Side-chain replacements in a minibinder against a zinc-transporting ATPase

The starting design is a 93-residue minibinder that rests its third, fourth and fifth helices against a mostly loop-built surface of the target, a zinc-transporting ATPase from Flavobacteriia (possibly just one domain of it). All structures and binding outcomes here come from computation, not measurement.

Target sequence: MKTRILLWVALSFFGLTTASAQQAPNKNKKVEFAVGGNCEQCKARIEKAAYSVKGVKSANWNIKSGNMTLIFDERKCSESDVQKAIAKVGHDAGKERADDEVYNKLHLCCLYQRLP

Starting design: SEVEEEEEEALAEIAKGPPAAIRAIRRLAERLRASRGDYELRDRYWDLTRRIMDRLFKRYSEEELEPYRPFFKEVNRLLHEVRLELAAEEERQ

In silico complex, binder last:
Amino acid sequence: MKTRILLWVALSFFGLTTASAQQAPNKNKKVEFAVGGNCEQCKARIEKAAYSVKGVKSANWNIKSGNMTLIFDERKCSESDVQKAIAKVGHDAGKERADDEVYNKLHLCCLYQRLP
Amino acid sequence: SEVEEEEEEALAEIAKGPPAAIRAIRRLAERLRASRGDYELRDRYWDLTRRIMDRLFKRYSEEELEPYRPFFKEVNRLLHEVRLELAAEEERQ
């Protein structure tokens, strides 16, 4: 009486690809945010504070628009890190508000209208 | 042009001392307020007033200018408000 035991080990090896769509860190992240200020002394102070943050590649605060254009390495810093550094020297930046005591010690030329 | 003549006059007044400089900036602020409705003229007076303020702060010390603190806060507020108006107008054009 016939007994055929066929052991078929079909190794269907579909490579398990975990397609976790993660965006690579942007080494040249560009953002724009409002910074309180009104003069060339403000511009110098604001940009110096921005450049003090490791990972900042370009920081330009435009007097007329009141906006900073920032290029930075997302692996090294964040937009918030830069905004906090600017606020620390007396200039409201994006969501970060400067300490009132630091603001009030700015030069007369730099007493800009505070951001909302 | 009117704006160029006002610039020459303001620079001359800056050289005479803080009281004359303050009067010159007050005149520019009045011109800026009166320019409402004329985008180009308003933009030019905004830029001029800002530049004359910068010149003033380079020429005189904080101690010399301290008596005028409320005036500078008023002018800085005006310049800020006009800047927002100019930006809004630019977006409409």

At one end of the interface is the target's Lys64, which forms a salt bridge with the binder's Asp43 and lies against its Trp46 and Arg83. Arg83 also hydrogen bonds to the target backbone at Gly37 and Ile63. At the other end, the binder's Phe57, Glu62, Arg69 and Phe72 gather around the target's helical Leu108. Binder Asn76 hydrogen bonds to target Asn38 and the Leu111 backbone, and binder His80 meets target Gln113.

Each mutant carries replacements in the binder and is compared with the template, meaning the best design so far.

The Asp43Thr/Arg69Met change seems to hurt predicted binding badly. Threonine has no charge to offer the target's Lys64, and the salt bridge disappears. Methionine still lies against target Leu108, as arginine did, although binder Phe72 loses touch with that leucine. The missing salt bridge is a plausible cause, but Arg69 could matter just as much.

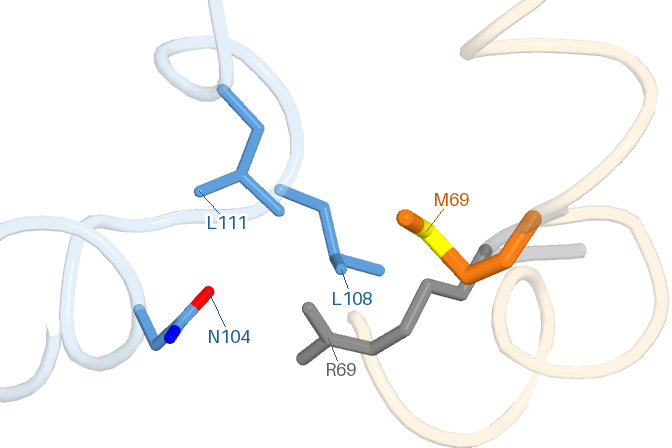
Arg69Met beside target Asn104, Leu108 and Leu111, with the old side chain gray, the new one orange and target residues blue. The close-ups each come from a single predicted structure, whose polar contacts are dashed; the text follows the consensus of the predictions, so the two can differ.

The Arg50Ile/Phe57Tyr mutant is predicted to lose affinity for the target. The long Arg50 side chain reaches the target's Ile63, whereas the shorter isoleucine only grazes target Asn38. Tyrosine keeps phenylalanine's contacts with target Leu108 and Cys109. Lost reach at position 50 is the more visible difference, though the added hydroxyl may also cost something.

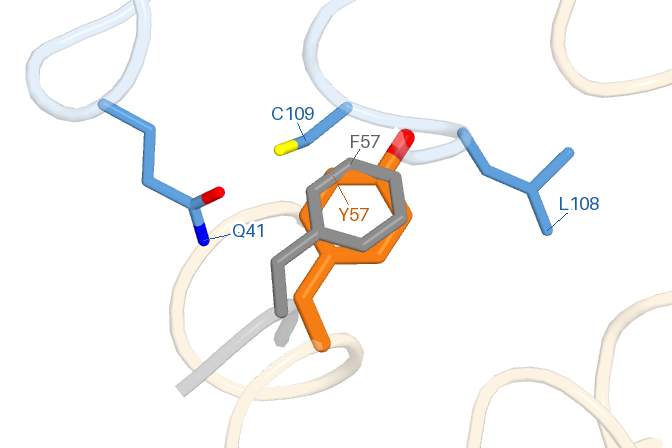
Phe57Tyr with target Gln41, Leu108 and Cys109.

In silico, the affinity of Glu62Lys/Asn76Gln is on par with the template's. Lysine stays against the target's His107 but gives up glutamate's contact and backbone hydrogen bond with Leu108. Glutamine trades asparagine's bonds to target Asn38 and Leu111 for one to the Cys109 backbone. Apparently neither original set of hydrogen bonds is essential, and the starting design remains the template.

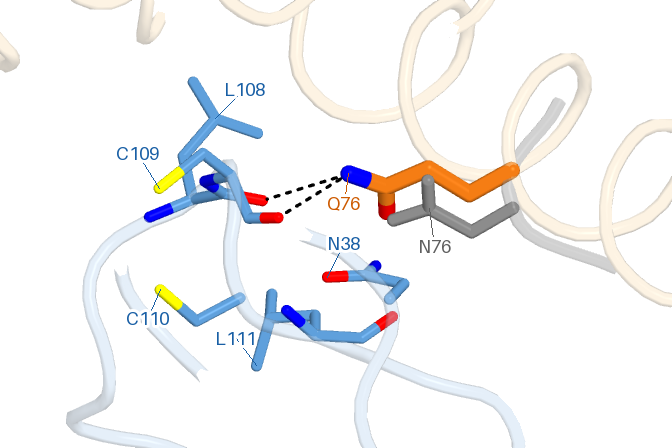
Asn76Gln with target Asn38 and Leu108 through Leu111.

For Arg69Leu/Arg83Leu, we'd expect binding to be far weaker than the template's. No reliable bound arrangement emerges, so only the old contacts offer clues. Arg69 lies along the target's Leu108, and Arg83 bonds to the backbone of target Gly37 and Ile63. A leucine side chain cannot donate hydrogen bonds, so that anchor is presumably gone.

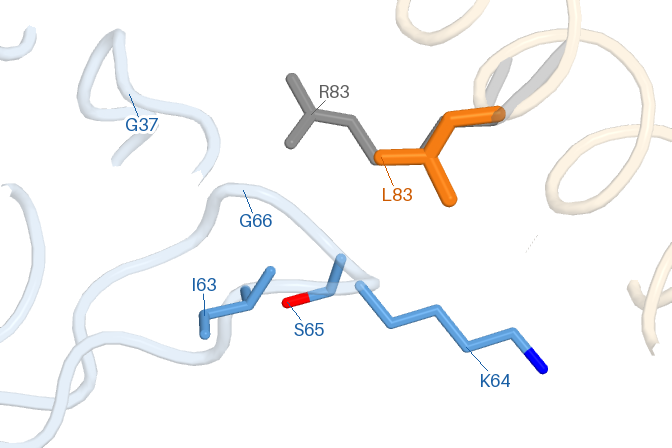
Arg83Leu laid onto the template's pose, near target Gly37 and Ile63 through Gly66.

Phe57Arg/Arg69Pro seems to do serious harm to predicted binding, and the mutant cannot be placed on the target with any certainty. It puts a charge where a ring covered target Leu108 and Cys109. It also puts proline, which tends to disrupt helices, in place of another Leu108 partner in the fifth helix. Either could be enough.

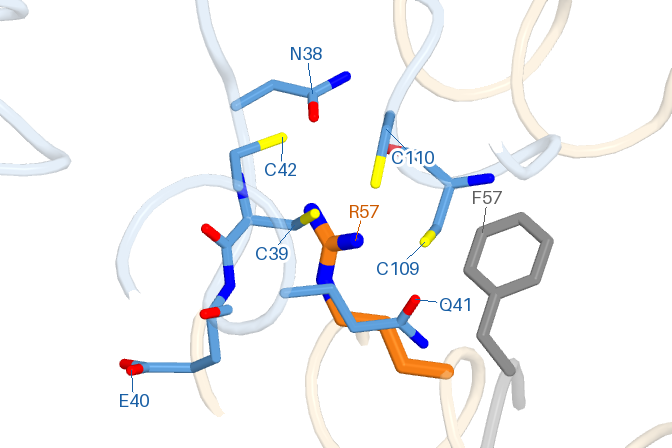
Phe57Arg laid onto the template's pose, near target Asn38 through Cys42, Cys109 and Cys110.

Leu65Val/His80Arg is predicted to lose much of the template's affinity, again with no dependable model of the complex. Leu65 only brushes the target's Leu108, while His80 rests against target Gln113. Valine is less comfortable in a helix than leucine, and arginine swaps a compact ring for a flexible, charged chain, but these modest contacts don't explain so large a drop.

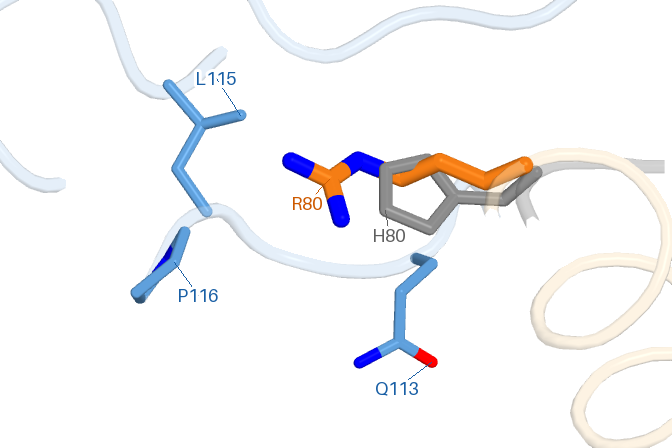
His80Arg with target Gln113, Leu115 and Pro116.

In silico, the affinity of Phe57Ile/Arg77Glu declines relative to the template. Isoleucine touches the target's Gln41 and Cys109 but no longer Leu108, and binder Glu62 lets go of that leucine too. Position 77 only skims target Gln113 with either side chain. This suggests that being hydrophobic is not enough at position 57, where a ring's breadth helps cover Leu108.

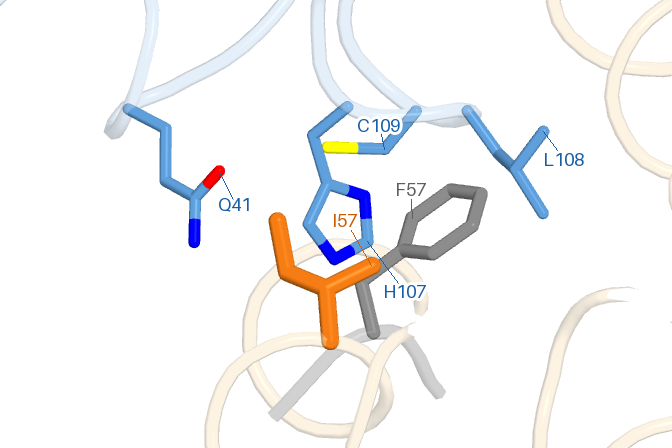
Phe57Ile with target Gln41, His107, Leu108 and Cys109.

For Phe57Glu/Asn76Lys, we'd expect much weaker binding than the template's. Glutamate hydrogen bonds to the target's Gln41 and stays near Cys109, but abandons Leu108. Lysine lies against target Asn38 and Cys109 and bonds to the Cys109 backbone, replacing asparagine's bonds. The new polar contacts probably cannot repay the cost of losing the ring and bringing two charges into the interface.

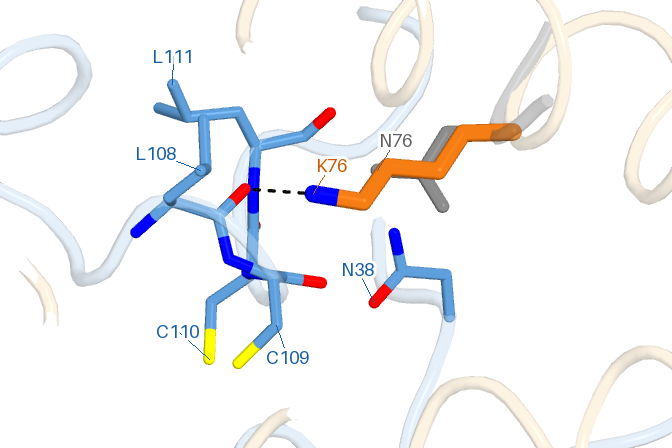
Asn76Lys with target Asn38 and Leu108 through Leu111.

The Phe57His/Arg83Leu change seems very damaging to predicted binding, and leaves no trustworthy complex to inspect. Histidine offers a smaller, more polar ring to the target's Leu108 and Cys109, while leucine cannot reproduce arginine's bonds to the target backbone. Both mutants containing Arg83Leu fare badly, though each has a second suspect.

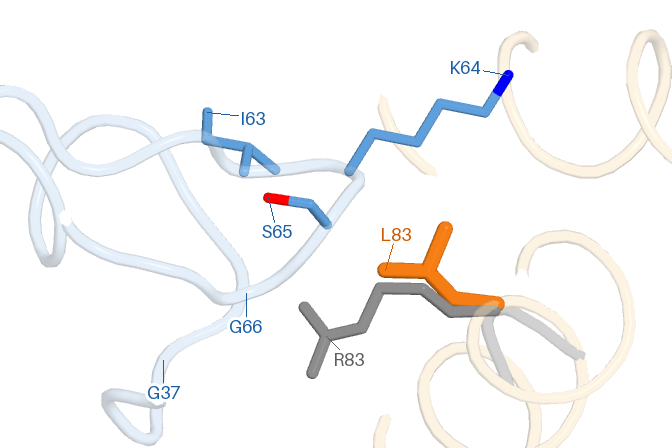
Arg83Leu laid onto the template's pose, beside target Gly37, Ile63, Lys64, Ser65 and Gly66.

Lys73Leu/His80Tyr is predicted to gain affinity for the target. Lys73 had no lasting contact, whereas leucine settles against the target's Leu111, a natural hydrophobic pairing. Tyrosine keeps histidine's contact with target Gln113 using a larger ring. Nearby, binder Asn76 gains a bond to the target's Leu108 backbone, while Phe72 slips off that residue. The credit can't be divided, and both replacements go into the template.

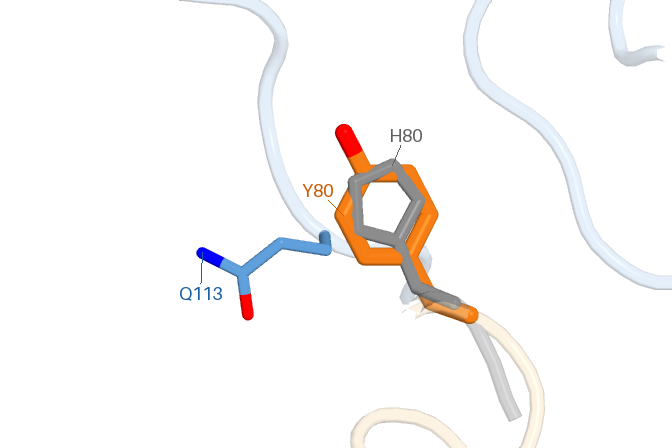
His80Tyr with target Gln113.

In silico, the affinity of Arg69Val/Leu73Met falls far below that of the new template. Valine still touches the target's Leu108, but methionine leaves target Leu111 and merely grazes Tyr103. Binder Asn76 also loses its bond to the Leu108 backbone. As with Arg69Met, a nonpolar residue at 69 keeps the contact in a poor mutant, hinting that arginine supplies something more.

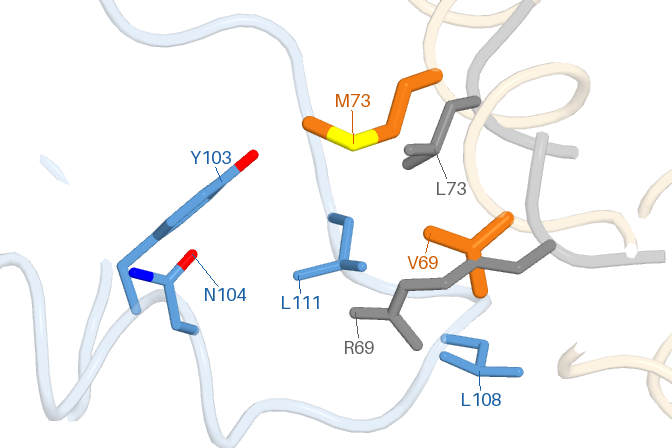
Arg69Val/Leu73Met with target Tyr103, Asn104, Leu108 and Leu111.

For Arg69Asn/Asn76Ile, we'd expect binding to be far weaker than the template's, and the modelling settles on no convincing arrangement. Asparagine has much less chain than arginine to lay along the target's Leu108. Isoleucine brings branched bulk to a spot where Asn76 bonds to the backbone of target Leu108 and Leu111, and may crowd it.

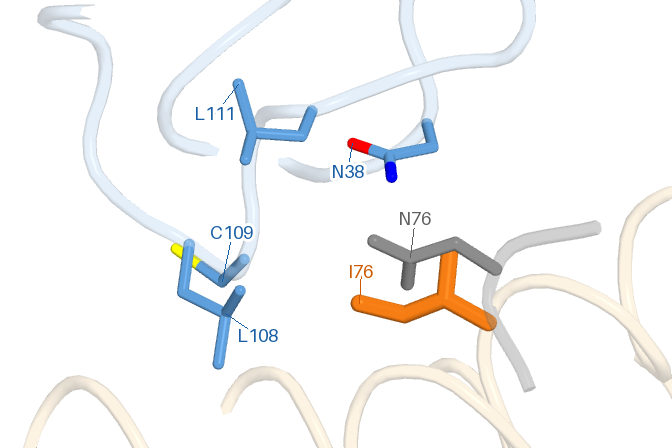
Asn76Ile with target Asn38, Leu108, Cys109 and Leu111.

The Phe57Trp/Glu62Asp change seems to do next to nothing to predicted binding, so it is not kept. Tryptophan covers the target's Leu108 and Cys109 as phenylalanine does. The shorter aspartate loses Leu108 but stays against target His107 and hydrogen bonds to it. Position 57 apparently has room for a larger, mostly nonpolar ring.

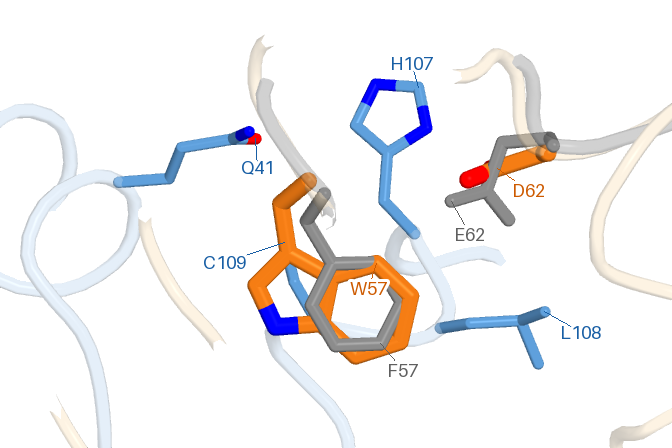
Phe57Trp/Glu62Asp with target Gln41, His107, Leu108 and Cys109.

Arg50Lys/Leu73Phe is predicted to lose affinity. In this template Arg50 only brushes the target's Asn38, Glu40 and Ile63, while lysine bonds to the Asn38 backbone and touches Cys39. Phenylalanine, however, makes just glancing contact with target Tyr103 and Leu111, and binder Asn76 loses its bond to the Leu108 backbone. As with methionine, the likely problem is a poorer fit to Leu111 than leucine achieves.

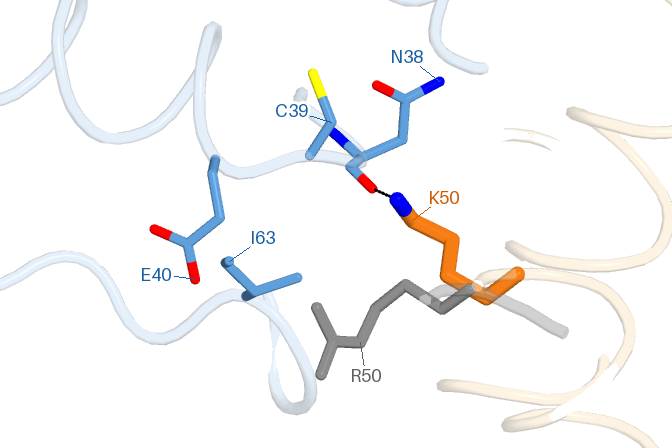
Arg50Lys with target Asn38, Cys39, Glu40 and Ile63.

In silico, Tyr39Trp/Trp46Gln roughly matches the template's affinity, and the template stays. Trp46 lay against the target's Lys64 and Tyr39 grazed it, but neither new side chain holds a steady contact. Meanwhile binder Arg83 picks up target Ser65 and Gly66, and Phe72 returns to target Leu108. Either the aromatic cover on Lys64 adds little or these shifts make up for it.

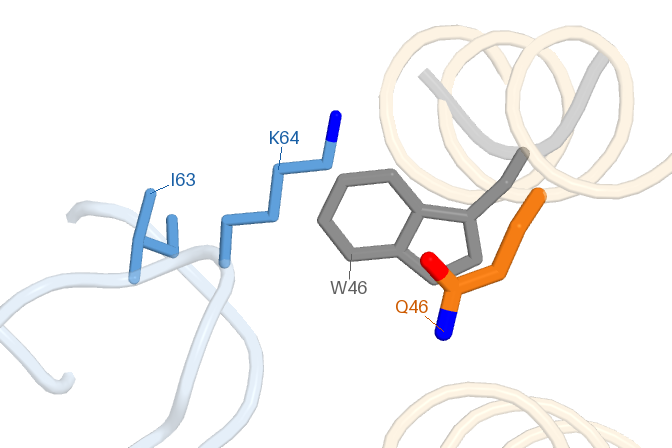
Trp46Gln with target Ile63 and Lys64.

For Glu62Trp/Glu66Phe, we'd expect a steep drop in binding, and no credible docked structure is found. Glu62 sits against the target's His107 and bonds to the Leu108 backbone, while Glu66 lies at the fringe of that leucine. Since lysine and aspartate were tolerated at 62, the trouble may be two bulky rings on the fourth helix more than the lost charges.

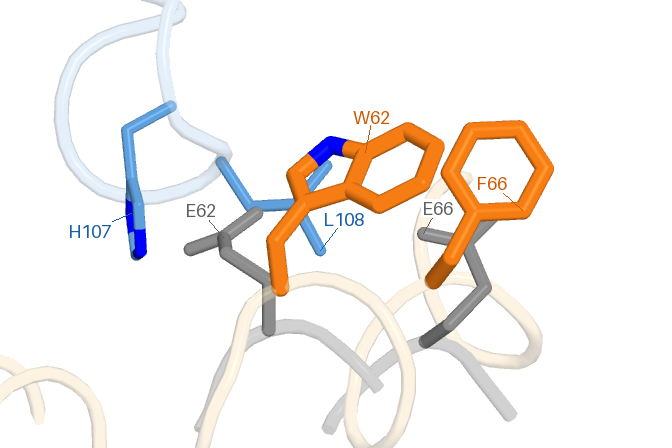
Glu62Trp/Glu66Phe with target His107 and Leu108.

Arg69Phe/Arg83Trp seems to hurt predicted binding severely, leaving the binder's position uncertain. In the template, Arg69 flanks the target's Leu108, and Arg83 bonds to the backbone of target Gly37, Ile63 and Lys64. A rigid tryptophan is unlikely to mimic arginine's spread of hydrogen bond donors. Large rings seem no better than leucines at this pair of positions.

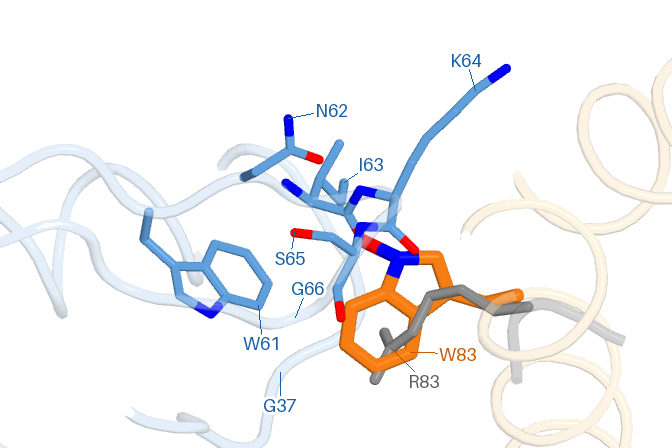
Arg83Trp with target Gly37 and Trp61 through Gly66.

Asn76Ala/Arg77Lys is predicted to gain affinity over the template. Alanine gives up asparagine's bonds to the backbone of target Leu108 and Leu111 and nestles against Tyr112. Lysine rests against target Gln113, where arginine made a hydrogen bond. Elsewhere, binder Glu62 gains a bond to target His107, Arg69 reaches Leu111, Arg83 reaches Ser65, and Asp54 no longer sits near the like-charged target Glu40. A small, helix-friendly residue may let the surfaces settle together better, though neither replacement is tested alone. Both are kept.

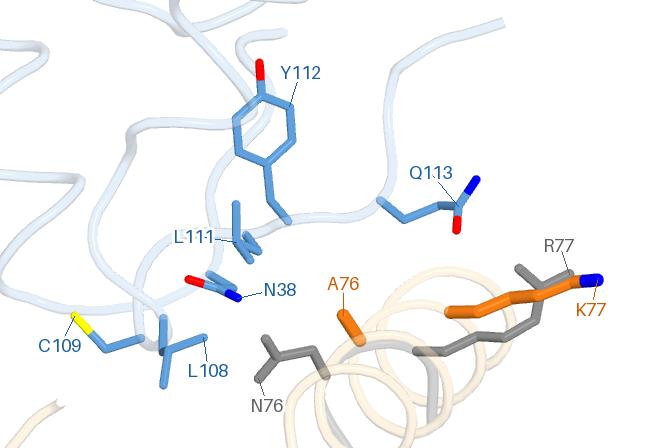
Asn76Ala/Arg77Lys with target Asn38, Leu108, Cys109, Leu111, Tyr112 and Gln113.

The best design overall is therefore Lys73Leu/Asn76Ala/Arg77Lys/His80Tyr, with every change on the fifth helix. It is predicted to bind better than the starting design, through a confidently modelled interface in which Tyr80 also reaches target Leu115.

Final design: SEVEEEEEEALAEIAKGPPAAIRAIRRLAERLRASRGDYELRDRYWDLTRRIMDRLFKRYSEEELEPYRPFFLEVAKLLYEVRLELAAEEERQ

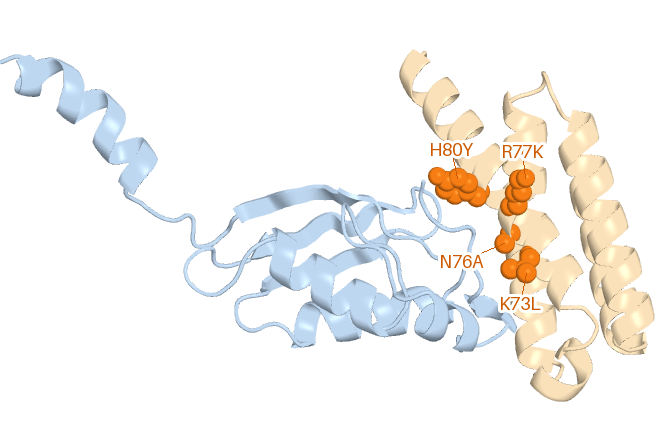
The whole final complex, with the target pale blue, the binder pale orange and the side chains that differ from the start as orange spheres.

So what does this target want? With the caution that the replacements all come in pairs, the predictions favor keeping two anchors. One is around the target's Leu108 and Cys109, with phenylalanine or tryptophan at binder position 57 and arginine at 69. The other is the target's Lys64 loop, with Arg83 bonding to the backbone and Asp43 supplying the opposite charge. Every mutant that replaces Arg69 or Arg83 is predicted to be far worse.

Along the fifth helix, the predictions favor leucine at 73, near target Leu111, alanine at 76 against Tyr112, and lysine at 77 and tyrosine at 80 against Gln113. Leu73's contact is not a steady one in the final model, so its role is less certain. Binder Trp46 looks negotiable, as does the charge at 62, while Arg50 is safer left alone. The predictions argue against charged or smaller residues at 57, lysine or isoleucine at 76, methionine or phenylalanine at 73, and bulky rings at 62 and 66 together.